# Fitting a nanobody to a fungal ABM domain

How can a binder cover greasy side chains while also satisfying the charges and backbone groups beside them? That is the problem at this site on an ABM domain-containing protein from Sordariomycetes, where helices, strands and loops meet. All structures and binding effects here are computed estimates that only experiments could confirm.

Target sequence: MASNHGISLHVTVYIDPENVSKFLEYFKPVYDKVVAEPECTFFEVYQSPEDPGTLHWVENWNQTTDWLLNVQIPKDYYKEYFAATEPMFVKPREFKVYNRLGSQYYTAK

Starting nanobody: QLQLVESGGGLVQAGGSMRLSCAASRNIKYWLGGWHRQAPGKQRELVAKILENLIAYADSVKGRFTISRDNTKNTVYLQMNSLKVEDTAVYYCAAFDLSDYEEYWGQGTQVTVSS

Predicted starting complex, target first:
Amino acid sequence: MASNHGISLHVTVYIDPENVSKFLEYFKPVYDKVVAEPECTFFEVYQSPEDPGTLHWVENWNQTTDWLLNVQIPKDYYKEYFAATEPMFVKPREFKVYNRLGSQYYTAK
Amino acid sequence: QLQLVESGGGLVQAGGSMRLSCAASRNIKYWLGGWHRQAPGKQRELVAKILENLIAYADSVKGRFTISRDNTKNTVYLQMNSLKVEDTAVYYCAAFDLSDYEEYWGQGTQVTVSS
């Protein structure tokens, strides 16, 4: 644990563009729960301009990857989201984790 | 119903290597999978977890153990290198199926590391 600044989880999903609105309908209740967690310090969702069915989001946590897998992901409020959205993916979702470098390299206005 | 079967345990000398396997009875795409262990007289502890390409290890095994999975075989592996006597334990495969939020456990396999 060389970094004490937490982690950033980057998620990319690939869905048929026709299903983006439906995906976000299932996503929003989980988003609301996640951003209410005191450990979640940032969350933003993006859409690819080249492929409207490609969505990407960033979740910053003041915790470790171990915590994310052991504590956060098992929370049951993800259940409906995972069940409803898995059939929508046209290829497997991707996760990447980065160490946050701290406030020297973080700005929000 | 998901069933998990561990294999690969046994006796090994300190400094040696061993590979554990955990075969699942059906295809699992949304598997928060893992290996836990329980040494004599101790509580069960997490060894490693995997969700897609996210991986976490207990500090005591980092750099020595590697978790991986082969979705074509519905199998999760634990490669254990540089084994120590304190790694002696019963090793359990676990899966948390995110589609139904049910937790499944294997029967356990004994790993004994001799000096």

The nanobody's CDR2 loop lies against target L69, on a helix, and F95 and V97, on a strand. CDR3 meets the target's I73–K75 loop and the helix bearing F82, while CDR1 reaches target L69, F82 and R93. Numbering is sequential along each chain. Each mutant is compared with the parent, the best design so far, and all substitutions are in the binder.

## 1. L51→G

Binder L51 rests against target L69, so what happens without its side chain? The mutant is predicted to bind worse. It adopts a different pose, with glycine only grazing target D66, which suggests that leucine helps seat CDR2.

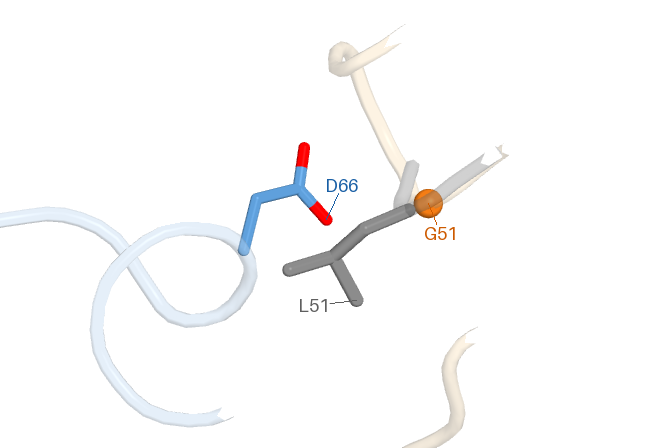
L51→G near target D66, with the old binder laid onto the new pose (old side chain gray, new residue orange, target blue). In every panel, a dashed line is a polar contact in that particular model; some don't hold up in repeat predictions, and the text doesn't count them.

## 2. N53→W/L54→F

Binder N53 hydrogen-bonds to the backbone of target F95, and L54 nestles among target L9, L69, F95 and V97. How do aromatic replacements fare? They underperform badly in silico, and no reliable pose emerges. Crowding is plausible, though either substitution could contribute.

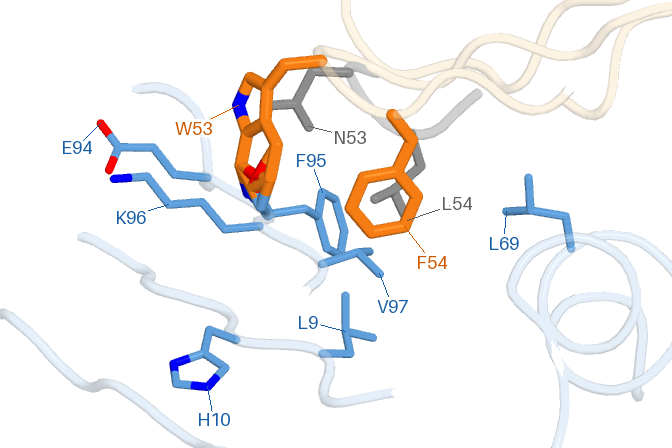
N53→W/L54→F with target L9, L69, F95 and V97.

## 3. I55→T

What does threonine do where isoleucine only skims target T65 and L69? This mutant is predicted to bind better and becomes the parent. T55 stays peripheral, now also brushing target D66, while binder A56 gains contact with target L69. The benefit may come from the loop settling differently.

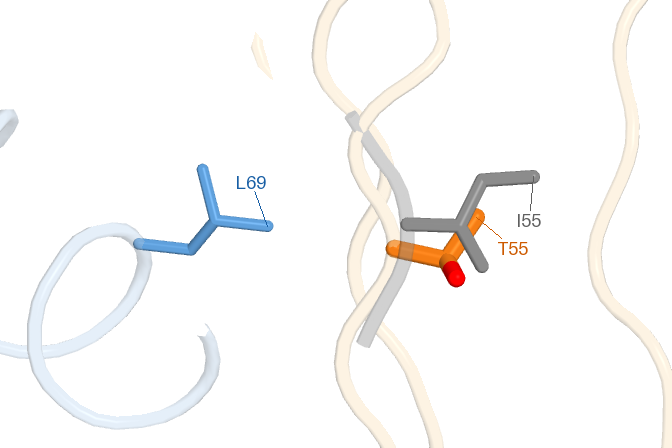
I55→T beside target L69.

## 4. L54→F

Binder L54 now contacts target L69, F95 and V97; what does phenylalanine do on its own? It underperforms in silico. The ring meets target L9, F95, K96 and V97 but leaves L69, and binder N53 loses its hydrogen bond. The extra bulk probably shifts CDR2 against the strand.

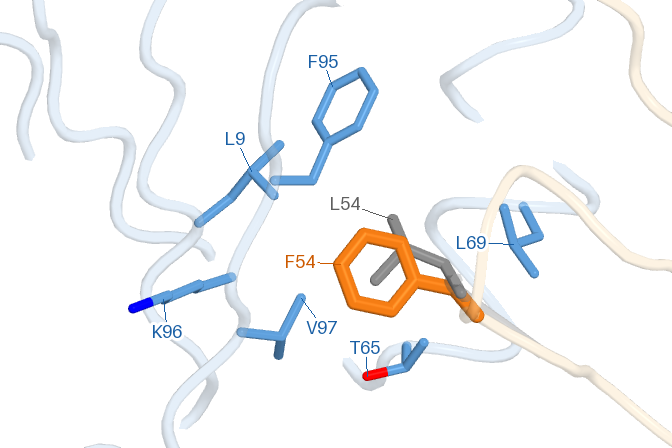
L54→F among target L9, L69, F95, K96 and V97.

## 5. K49→W

What if tryptophan replaces the lysine lying against target N70? Predicted binding is worse. Tryptophan contacts target L69 instead, binder A56 loses that same partner, and binder E52 comes near the like-charged target E86. The large ring may displace its neighbors.

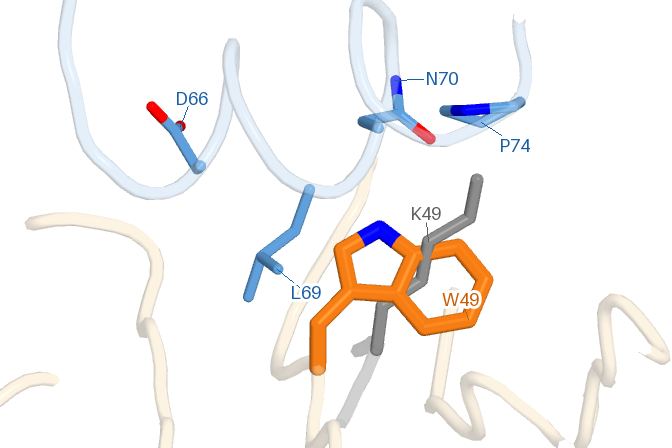
K49→W near target L69 and N70.

## 6. L32→F/T55→V

Binder L32 brushes target L69 and P74, and T55 brushes target T65, D66 and L69. What follows when both change? The pair underperforms in silico. F32 presses on target L69 and V55 remains peripheral, but binder Y30 and K49 lose contacts. Either the ring or the missing hydroxyl could be responsible.

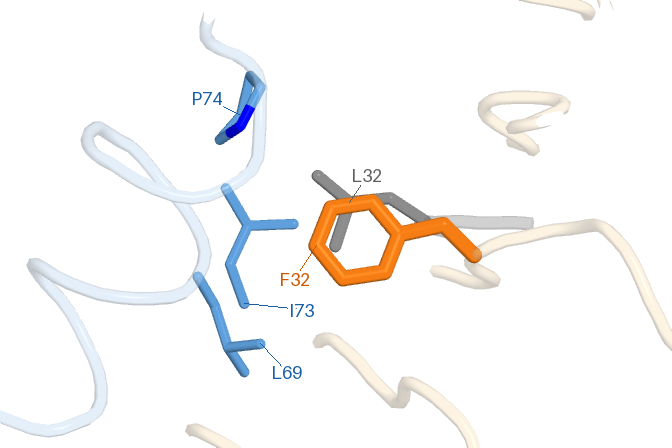
L32→F with target L69, I73 and P74.

## 7. K49→L/A56→K

Binder K49 touches target N70, and A56 touches target D66 and L69. What comes of relocating the positive charge? The mutant is predicted to bind far worse. L49 meets target L69, K56 touches only target D66, and binder K62 loses its salt bridge to D66. A lysine beside an acid need not pair with it, although neither substitution is isolated here.

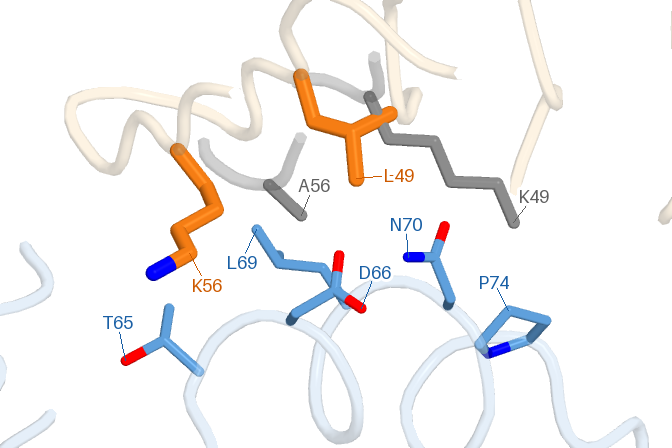
K49→L/A56→K near target D66, L69 and N70.

## 8. A56→V

How does valine compare with alanine against target D66 and L69? Predicted binding is about the same, so alanine stays. Valine adds contact with target T65, but binder K62 loses its salt bridge, perhaps cancelling the gain.

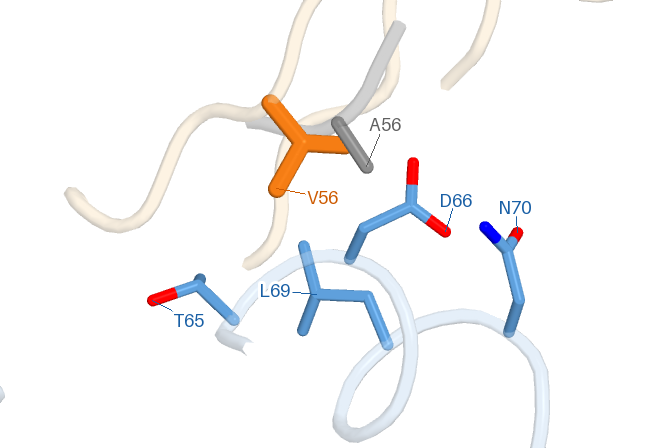
A56→V beside target T65, D66 and L69.

## 9. L51→P

Binder L51 now spans target L69 and I73; what does proline do there? It underperforms severely in silico, leaving no trustworthy pose. Proline shortens the side chain's reach and restricts the backbone, possibly distorting CDR2.

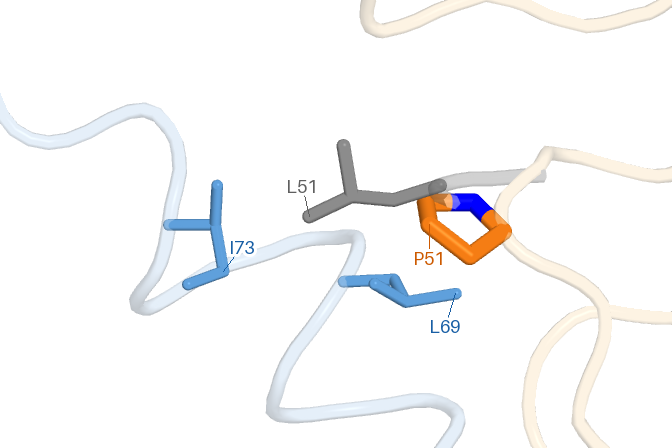
L51→P laid onto the parent's pose, with target L69 and I73.

## 10. L51→I

What about leucine's isomer against target L69 and I73? Isoleucine is predicted to bind worse. It keeps L69 but misses I73, and binder H-bonding from Y101 to that residue's backbone is lost too. Branching nearer the main chain seems to fit less well.

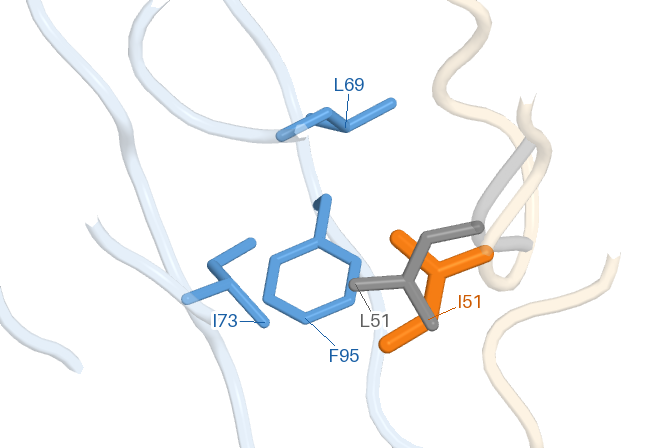
L51→I with target L69, I73 and F95.

## 11. L51→Q

And if glutamine takes leucine's place at target L69 and I73? Predicted binding is far worse. Glutamine hardly reaches L69, and binder Y30 and K49 lose contacts. A polar amide probably suits this greasy surface poorly.

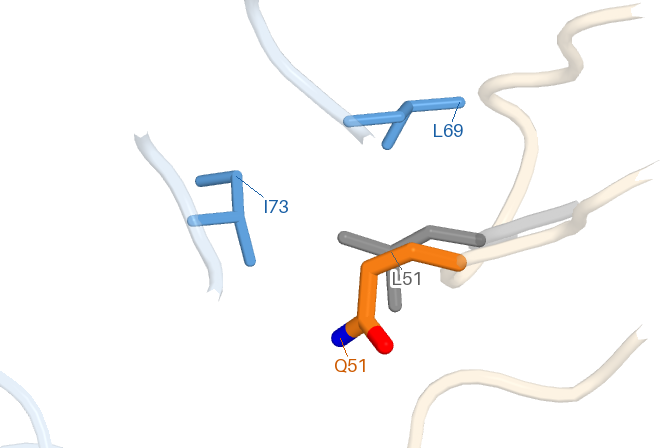
L51→Q near target L69 and I73.

## 12. E52→R

Binder E52 leans on target F95, so what does reversing its charge do? Little changes in silico, and the parent stays. Arginine keeps F95 and hydrogen-bonds to the backbone of target R93, while binder K29 pairs with target E86. Hydrogen bonds lost from binder N53 and Y101 may offset these gains.

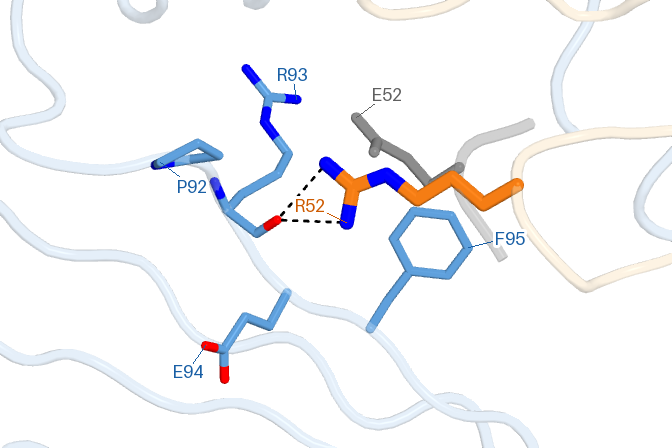
E52→R beside target R93 and F95.

## 13. L54→I

How does isoleucine fare where leucine meets target L69, F95 and V97? It roughly matches the parent in silico and is not kept. All those contacts survive, suggesting that this position accepts aliphatic side chains of similar size.

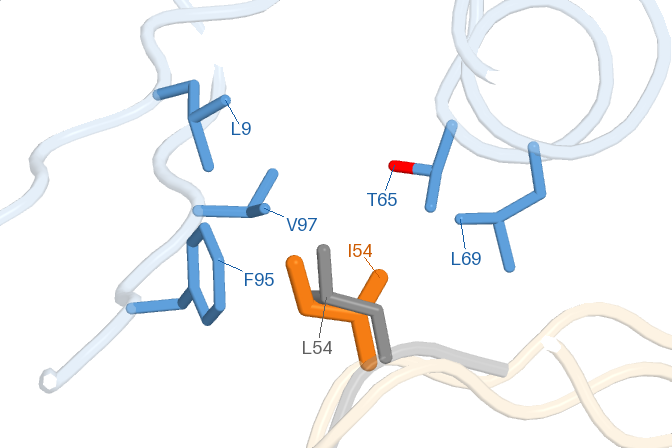
L54→I among target L69, F95 and V97.

## 14. D100→K/Y101→H

Binder D100 hydrogen-bonds through its backbone to target K79. Y101 bonds to the backbone of target I73 and K75 and covers much of P74–F82. What does replacing both do? The mutant outperforms in silico and becomes the parent. K100 only grazes target K79, while H101 bonds to the backbone of target P74 and touches D76 and K79. This smaller footprint does not explain the gain, and neither substitution can be credited alone.

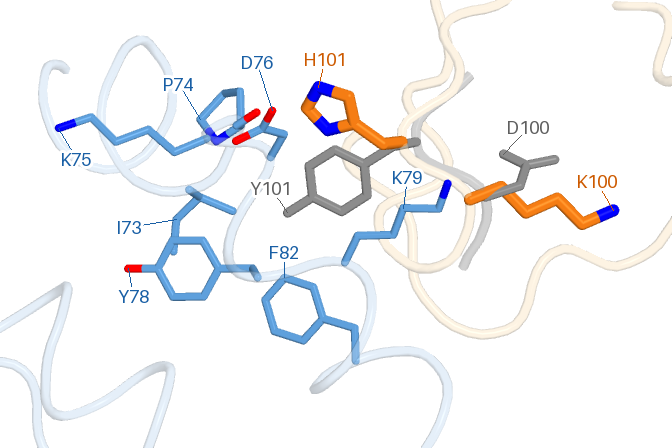
D100→K/Y101→H with target I73, P74, K75, D76 and K79.

## 15. A56→I/L98→Y

Binder A56 contacts target D66 and L69, and L98 contacts target I73 and F82. What happens when both grow? The result is predicted to bind worse. I56 adds target T65 and Y98 adds target P74, but binder K62 loses its salt bridge and Y30 changes partners. Bulk at either position might disturb the fit.

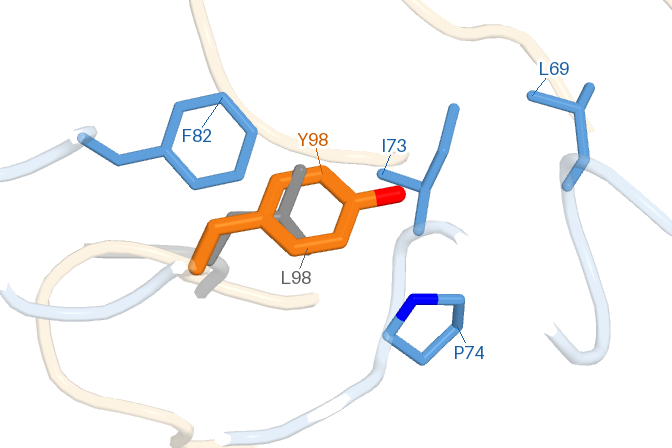
L98→Y near target I73, P74 and F82.

## 16. N53→T

In this parent, N53 only skims target F95; what does threonine change? Predicted binding holds about level, and asparagine stays. Threonine makes similarly faint contact, which may explain the tie.

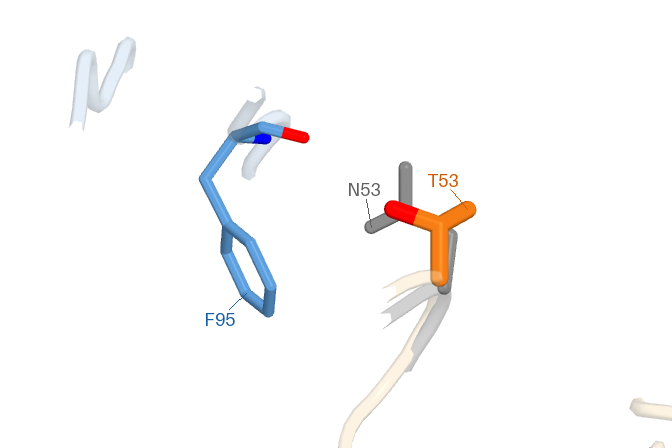
N53→T beside target F95.

## 17. E52→M/Y57→I

Binder E52 lies against target F95, and Y57 brushes target D66. How do nonpolar replacements compare? They perform much like the parent in silico and are not kept. Each reproduces its predecessor's contact, suggesting that glutamate's charge contributes little in this parent.

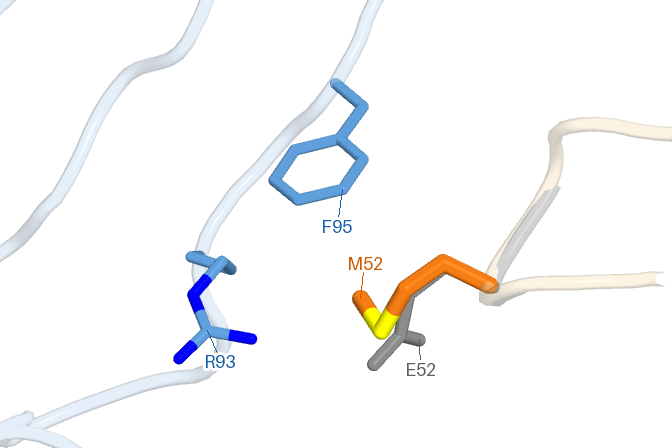
E52→M with target R93 and F95.

## 18. Y57→H

What if histidine replaces the tyrosine that brushes target D66? The prediction is essentially unchanged, so tyrosine remains. Histidine is equally marginal, and this side chain probably matters little.

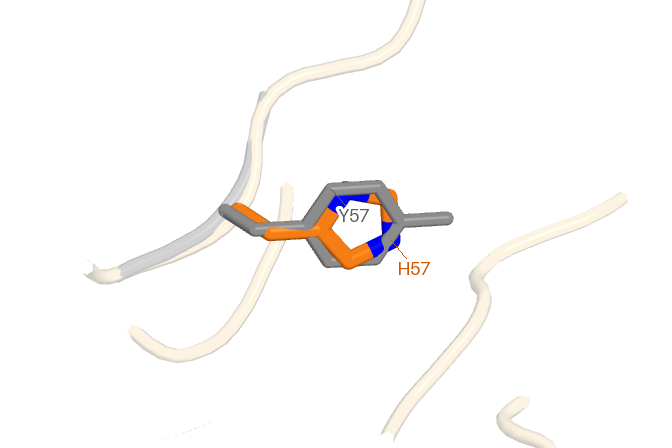
Y57→H, with no target residue close enough to draw.

## 19. E52→D

What does shortening the acid beside target F95 do? The mutant outperforms the parent in silico and is kept. Aspartate retains F95 and forms a salt bridge with target R93, a pairing that glutamate makes in the starting design but not in the parent. Binder L51 also gains target F95, though L54 loses target V97. The shorter chain likely positions the charge better.

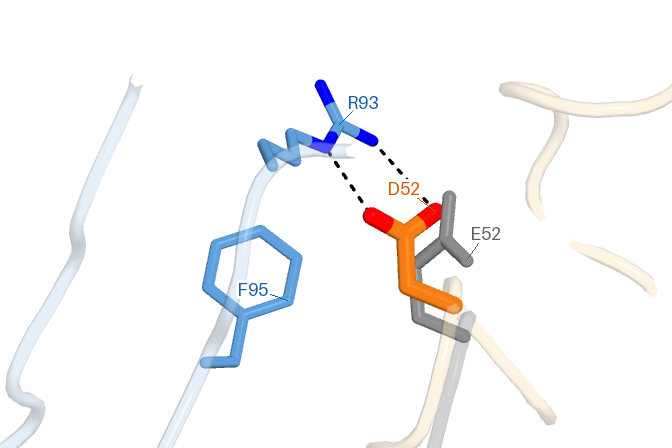
E52→D beside target R93 and F95.

## What the predictions favor

The best design combines I55→T, D100→K/Y101→H and E52→D. It has a confidently modelled interface and is predicted to bind far better than the start.

Final sequence: QLQLVESGGGLVQAGGSMRLSCAASRNIKYWLGGWHRQAPGKQRELVAKILDNLTAYADSVKGRFTISRDNTKNTVYLQMNSLKVEDTAVYYCAAFDLSKHEEYWGQGTQVTVSS

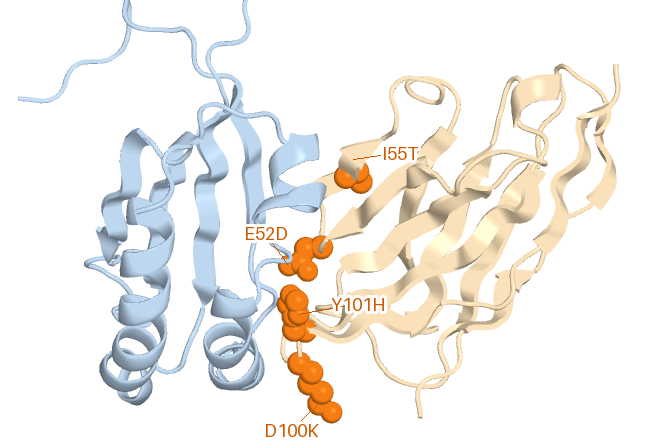
The final complex, with the target pale blue, the binder pale orange and the substituted side chains as orange spheres.

The predictions favor a closely fitted aliphatic center in CDR2. Binder position 51 prefers leucine, against target L69, I73 and F95, over every alternative tried. Position 54 takes leucine or isoleucine against target L69 and F95.

Around that center, they favor aspartate at binder 52 for target R93, threonine at 55, and a small side chain at 56. Lysines at binder 49 and 62 pair with target N70 and D66, respectively. In CDR3, F96 and L98 cover target I73, P74 and F82, while K100 and H101 are supported only as a pair. Binder positions 53 and 57 tolerate modest changes.

The models argue against glycine, proline or a polar amide at binder 51, and against aromatic rings at 49 or 54. Added bulk often creates contacts while costing others, so this target appears to reward side chains sized to fit the center, with well-placed polar partners at the rim.